# Side-chain recognition between a nanobody and a cyanobacterial amidase

The target, an N-acetylmuramoyl-L-alanine amidase from Cyanobacteriota: MATWIKETDSAIYLMEGGYYLERIFKKPRANGEKELNIRPMHEWFKRADAPGGMVVAVGVPGPEPQPKPGTGHEGGGSGGMPKPQVTFIPAHPSNYRARREGFKINTIVFHNTVAPVQSAINTFQSSTSQVSAHYIIDRSGEIIQMVQDDYCAFHAGNKDVNDRSIGVEHEATPAQKGFTPAQEKSSITLIRFLLDAYGIPKANLVTHRSVRATQCPSLIFGTDSEFQQWVMRNF

The starting nanobody (VHH): QLQLVESGGGLVQAGGSLRLSCTASGSTFIMGWFRQGPGKEREFVASIETIGGSTYYVDSVKGRFTISRDNAKNTLYLQMNSLKSEDTAVYYCAAESYDDNSREYHWGKGTRVTVSS

Computed backbone of the complex, before any changes:
Amino acid sequence: MATWIKETDSAIYLMEGGYYLERIFKKPRANGEKELNIRPMHEWFKRADAPGGMVVAVGVPGPEPQPKPGTGHEGGGSGGMPKPQVTFIPAHPSNYRARREGFKINTIVFHNTVAPVQSAINTFQSSTSQVSAHYIIDRSGEIIQMVQDDYCAFHAGNKDVNDRSIGVEHEATPAQKGFTPAQEKSSITLIRFLLDAYGIPKANLVTHRSVRATQCPSLIFGTDSEFQQWVMRNF
Amino acid sequence: QLQLVESGGGLVQAGGSLRLSCTASGSTFIMGWFRQGPGKEREFVASIETIGGSTYYVDSVKGRFTISRDNAKNTLYLQMNSLKSEDTAVYYCAAESYDDNSREYHWGKGTRVTVSS
């Protein structure tokens, strides 16, 4: 099981369960910038300069995980509901873990983007972003899968939630708020499939802001009351 | 607290050029430009990923606008060429940040671009 080490405001150490979890310092020392928080783990192994002589992530990093091509859903639940058609575009391997640390999928987290779908895809394919989602549903209702369901995507900003959940992004911008009809249909179809396939209670279909401080998904649901009414109507 | 400060807006003749700048006070992963024309909602213009340099542009600006970043200065640029009157807008710098474990877009105050015919 991967373990996060909580860190102080001045220090400095890390751990990993995949390739990306080790950081040797919280704030930059050379230039006053925090950009070092975004460097990939494999670049950090040559920088064992943590204060106090702590060895940073000197365990050999595991092989870089590869997303499986094709469906992105392996073995799944015993539900009879068919998986909707998806287009698979893999996230960069540094942006997910190829295992869930023994946790079962029991939660779906609803997100919106802020930029067009291609900008979100670029983010999830960047080797340094350390964010991803399992699915993105664009304005046309196309379902893009970027991380296999049994892999841990980095979407909630909370490791425990990431380990237990499927992240579903919905394309929205300030100029294009709310669902399109096609997008809503695809969202409902995908979420019904996921609830059935993994035996997820509908009470565990939640918004991003319900599990961390964020405005997401306010471009589609301004309040969680509106979201819960949508859930009650459709699931 | 991530802060974004834009500059470089102004009045320009159609067919002219401007370069917008945006300086960020902290770490960012994706930076981009949005714009809000008169009576319109704020719309996406371009984005750039900070390390790999992948860019994305709305179709109406492809070939005319170039987004770029100077990582050493933590500064985002938008080079706008062949400007048209429809490019008249307040341009906003935007960034996604994890400085406080928040994953949301942060906005600057905007810089005005006016393209006269």

Residues are numbered sequentially along each chain, not by an antibody scheme. The target site consisted mostly of loops and helices. A nonpolar stretch, Val114 to Pro116, led into a helix bearing Ser119, Thr123 and Phe124, then a largely polar loop from Ser126 to Val131. Phe154, His155, Glu169 and Arg212 were among the residues that joined them from later in the chain.

All structures and changes in binding described here were computed, and none was measured.

## CDR1 and the end of CDR3

The first mutant carried Y105L, near the end of the binder's third antigen-binding loop (CDR3), and the predicted effect was negative. Neither it nor the starting design could be placed reliably on the target, so contacts could not explain the difference. The start remained the running best.

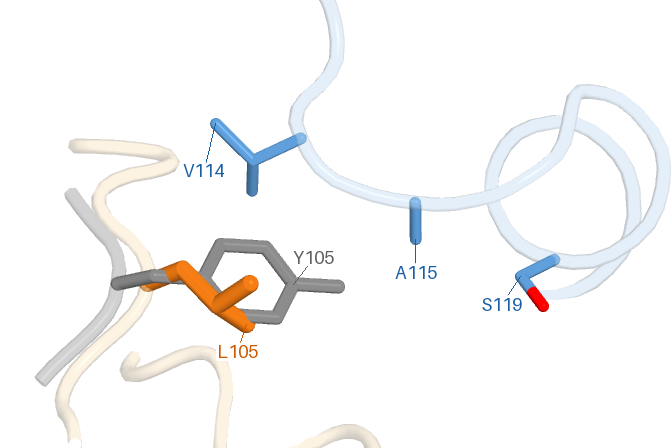
Y105L near target Val114, Ala115 and Ser119, with the old side chain gray, the new one orange and target residues blue. Each close-up shows one of several predicted models, with close polar atoms joined by dashes; a bond that most other predictions lack is treated as absent in the text.

With F29V, in CDR1, the modelled interaction became stronger, and this mutant became the running best. The binder now adopted a credible position, with Val29 against target Ser129. A compact side chain may have fitted this polar loop more easily than a phenyl ring.

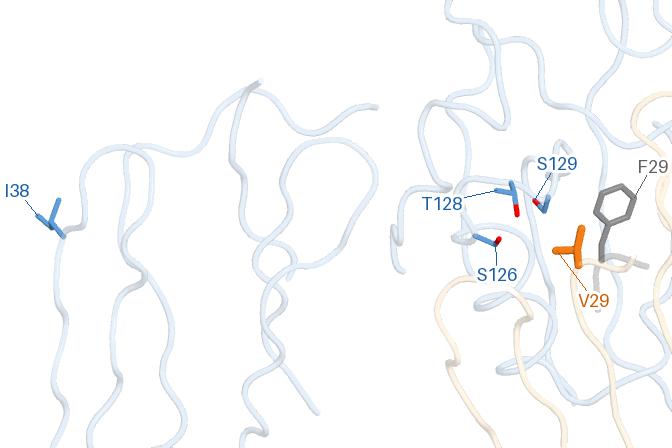
F29V beside target Ser126, Thr128 and Ser129.

Y105V, made on the Val29 background, had a strongly negative predicted effect. Binder Tyr105 had rested on target Val114, whereas the mutant had no dependable placement. Since leucine had also fared worse, this nonpolar patch probably favored a broad ring over a smaller aliphatic group. Tyrosine stayed.

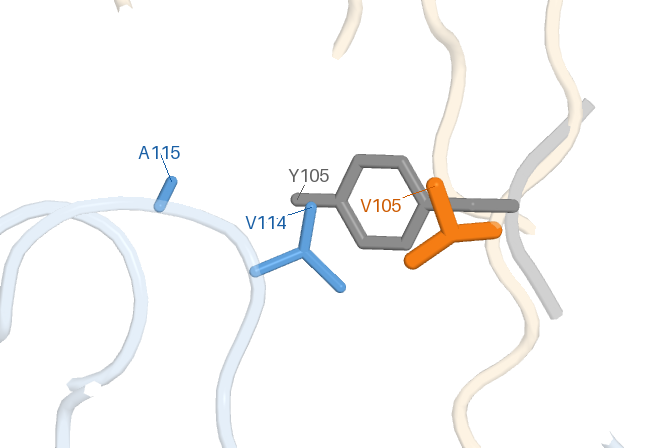
Y105V beside target Val114 and Ala115.

The CDR1 substitution I30Y weakened the modelled interaction and was dropped. Ile30 had only grazed Ser119 and Thr123 on the target helix, yet with tyrosine the binding geometry became uncertain. A light contact apparently did not mean there was room for a larger residue.

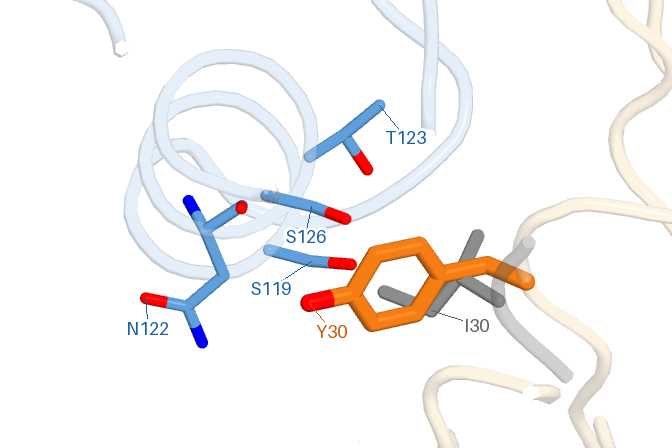
I30Y near target Ser119, Asn122, Thr123 and Ser126.

## The middle of CDR3

For R103W the predicted effect was large and negative, so arginine was retained. Binder Arg103 had lain against target Phe124 and Val131 while forming a salt bridge with Glu169. Arginine suits such mixed surroundings because its charge sits at the end of a flexible hydrocarbon stem. Tryptophan offered nonpolar surface without the charge, and no convincing complex emerged.

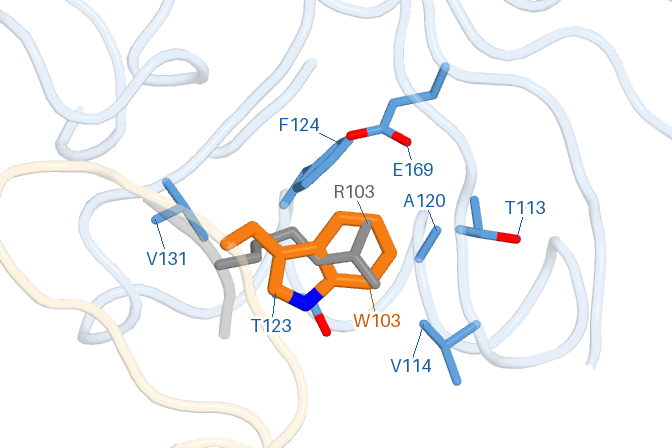
R103W among target residues including Phe124, Val131 and Glu169.

N101D made the modelled interaction much weaker and was also set aside. Binder Asn101 had hydrogen-bonded to the backbone of target Gln130, touched Phe154 and shared a main-chain hydrogen bond with Gly157. The mutant could not be positioned with confidence. Aspartate has nearly the same shape, so its negative charge may have been unwelcome this close to the target backbone.

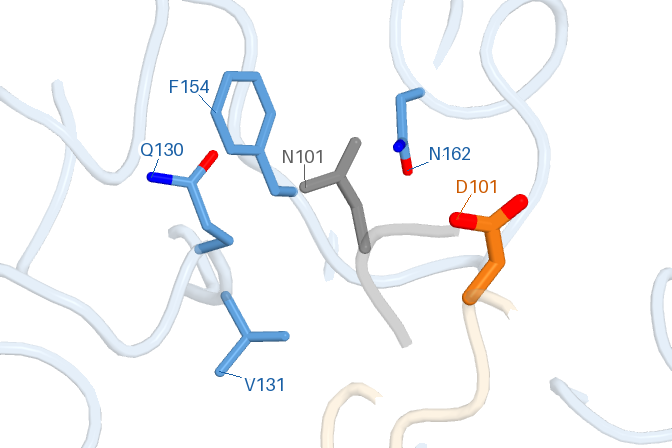
N101D laid onto the earlier design's pose, near target Gln130, Val131, Phe154 and Asn162.

## CDR2 and CDR3 around the target's helix and polar loop

E49D, in CDR2, had a positive predicted effect and joined F29V in the running best. Glu49 had both hydrogen-bonded to target Ser126 and pressed against it, while Asp49 kept only the hydrogen bond. The shorter side chain perhaps made that bond with less crowding, though the contacts alone did not explain the gain.

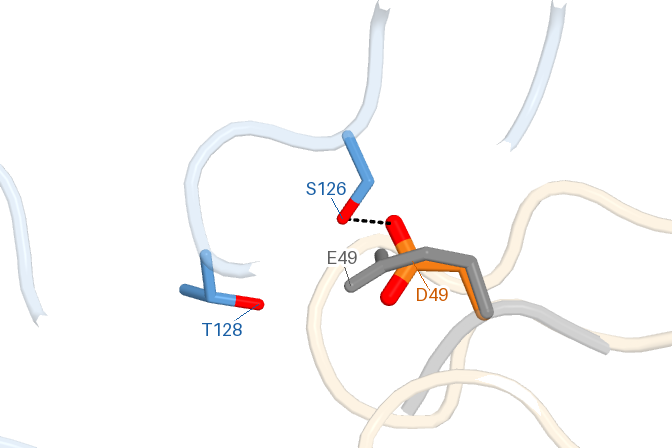
E49D near target Ser126 and Thr128, with the old binder laid onto the new pose.

After Y98D, in CDR3, the modelled interaction was far weaker, and the running best stood. Binder Tyr98 had leaned on target Ser129, but the mutant found no well-defined position. Exchanging a broad ring for a short carboxylate probably removed useful surface and added a charge that was costly to bury.

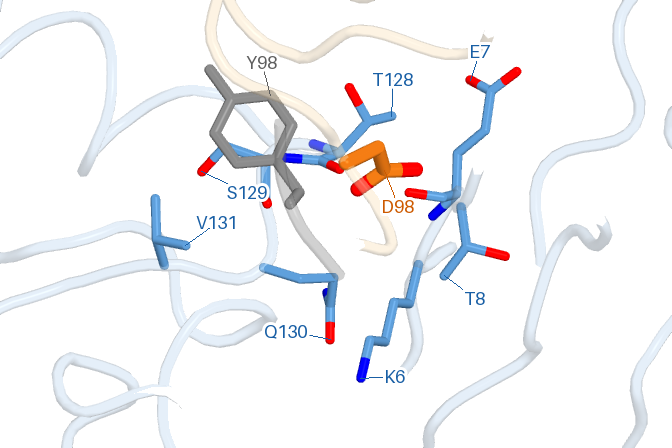
Y98D laid onto the earlier design's pose, near target residues including Thr128, Ser129, Gln130 and Val131.

The charge reversal R103E was strongly negative in its predicted effect and was not kept. Where arginine had met target Phe124 and Val131 and paired with Glu169, glutamate would have brought like charges together. That repulsion plausibly explained why no reliable complex was obtained.

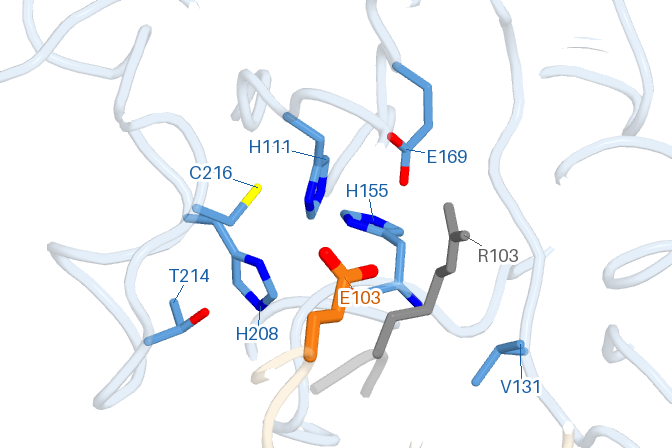
R103E laid onto the earlier design's pose, near target residues including Val131, His155, Glu169 and His208.

S47T, at the edge of CDR2, left the modelled interaction essentially unchanged. Either side chain supplied a hydroxyl for a hydrogen bond to target Ser119, and threonine's extra methyl group seemed neither to help nor to interfere. The running best kept serine.

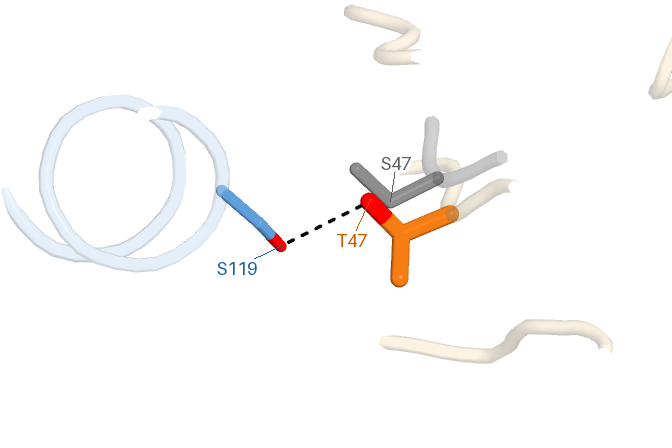
S47T beside target Ser119.

## CDR3 between target Val131 and Arg212

With R103F the modelled interaction became much weaker, and arginine again stayed. Phenylalanine might have suited target Phe124 and Val131, but it could not replace the salt bridge to Glu169. The mutant's position on the target was unresolved.

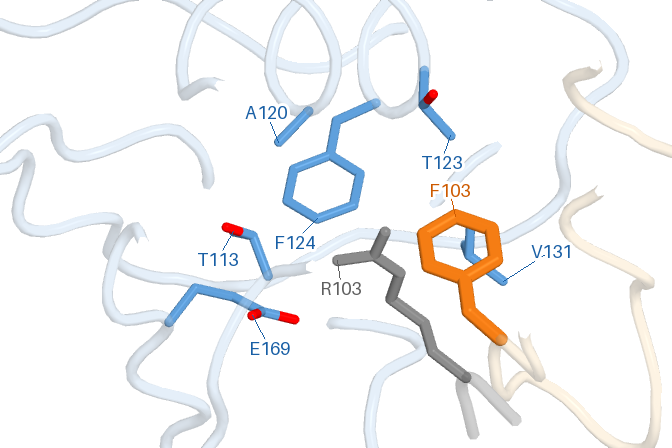
R103F near target residues including Thr123, Phe124, Val131 and Glu169.

N101G had a large positive predicted effect and was carried forward with Val29 and Asp49. Gly101 kept a main-chain hydrogen bond to target His155, which Asn101 had also made in the preceding running best, but gave up the contacts with Gln130, Phe154 and Gly157. Elsewhere, binder Asp99 settled against target Arg212 in a salt bridge, binder Glu96 met target Thr123, and binder Ile51 left target Thr128.

Glycine's small size and backbone freedom may have let CDR3 seat itself differently, which aspartate would not have allowed. On that reading, asparagine's own contacts had been worth less than the fit of the whole loop.

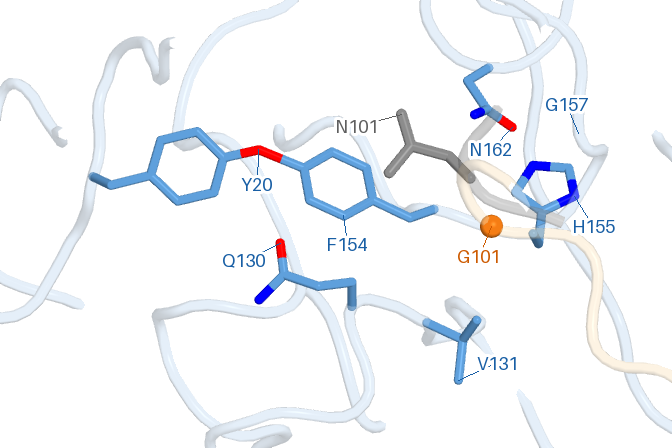
N101G near target residues including Gln130, Phe154, His155 and Gly157.

The predicted effect of Y98V was negative, so tyrosine remained. Its ring now spanned target Thr123, Ser129 and Val131, of which valine reached only Val131. Binder Val29, Glu96 and Glu104 also lost contacts with target Thr128, Thr123 and Thr214, respectively. Binder Ile51 returned to Thr128 and Asp99 gained a backbone hydrogen bond to target Arg212, but these did not compensate. As with aspartate, the missing ring surface was a likely cause.

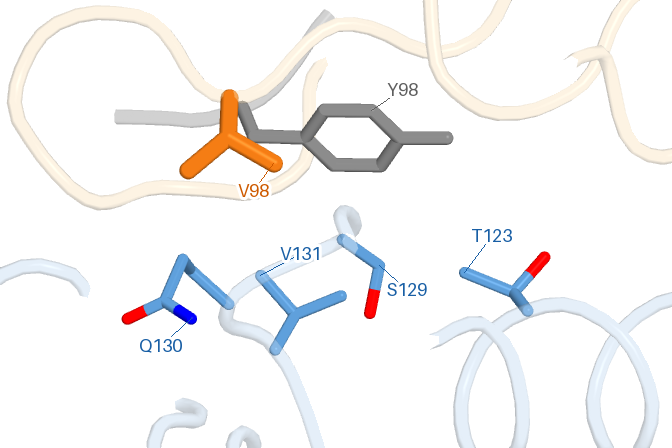
Y98V beside target Thr123, Ser129, Gln130 and Val131.

R103T greatly weakened the modelled interaction and was discarded. No trustworthy placement remained. Short and neutral, threonine presumably could neither cover target Phe124 and Val131 as arginine had nor pair with Glu169.

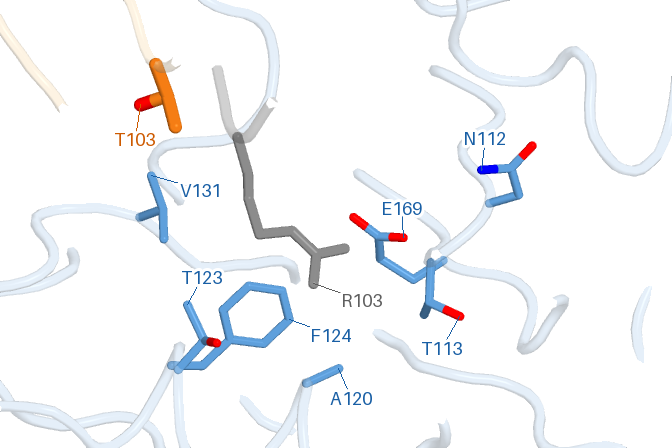
R103T laid onto the earlier design's pose, near target residues including Phe124, Val131 and Glu169.

D99F gave a negative predicted effect, leaving the running best as it was. Binder Asp99 had sat against target Arg212 in a salt bridge, whereas Phe99 merely brushed Arg212 and Gly157. Aromatic rings can stack on arginine, but an opposite charge appeared to serve better here.

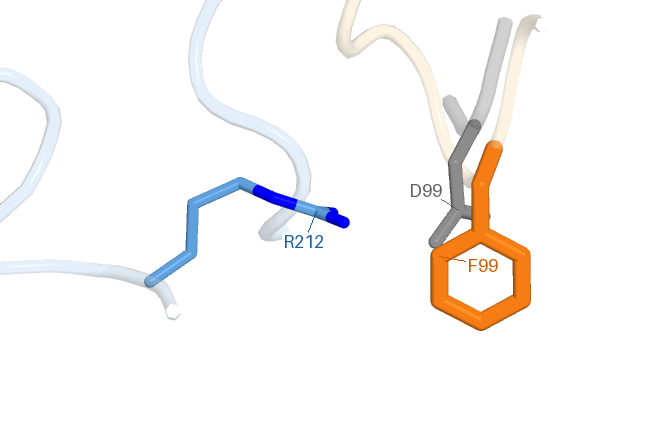
D99F beside target Arg212, with the old binder laid onto the new pose.

## The interface as a whole

The best design of the series combined F29V, E49D and N101G: QLQLVESGGGLVQAGGSLRLSCTASGSTVIMGWFRQGPGKEREFVASIDTIGGSTYYVDSVKGRFTISRDNAKNTLYLQMNSLKSEDTAVYYCAAESYDDGSREYHWGKGTRVTVSS

Its modelled interaction was far stronger than that of the start, although the interface was predicted with only moderate confidence.

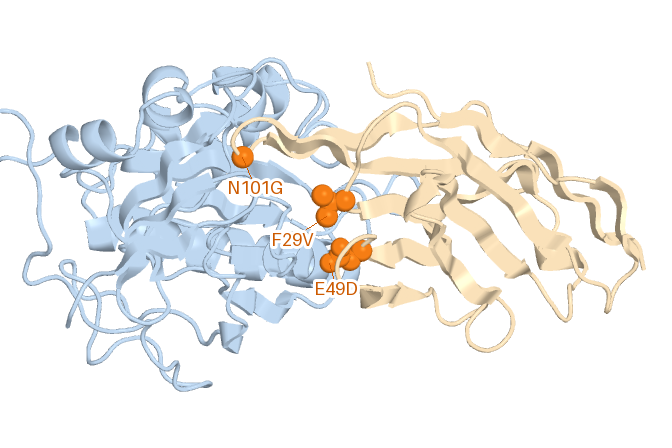
The final complex, with the target pale blue, the binder pale orange and the side chains changed by F29V, E49D and N101G as orange spheres.

Several unvaried binder residues contributed to the model: Phe34, Phe44, Tyr56 and Trp107 covered the target's Val114 to Pro116 stretch, and Glu41 paired with target Lys177. Their individual importance went untested.

Among the varied positions, the predictions favored an interface carried by CDR3. They preferred arginine at 103 to reach target Glu169, tyrosines at 98 and 105 to cover target Val131 and Val114, an acidic residue at 99 facing target Arg212, and glycine at 101. Around that core they favored compact nonpolar side chains at 29 and 30 and aspartate over glutamate at 49, while accepting either serine or threonine at 47. They disfavored every tested replacement of Arg103, negative charge at 98 or 101, smaller aliphatic residues in place of those tyrosines, and aromatic bulk at 29, 30 or 99.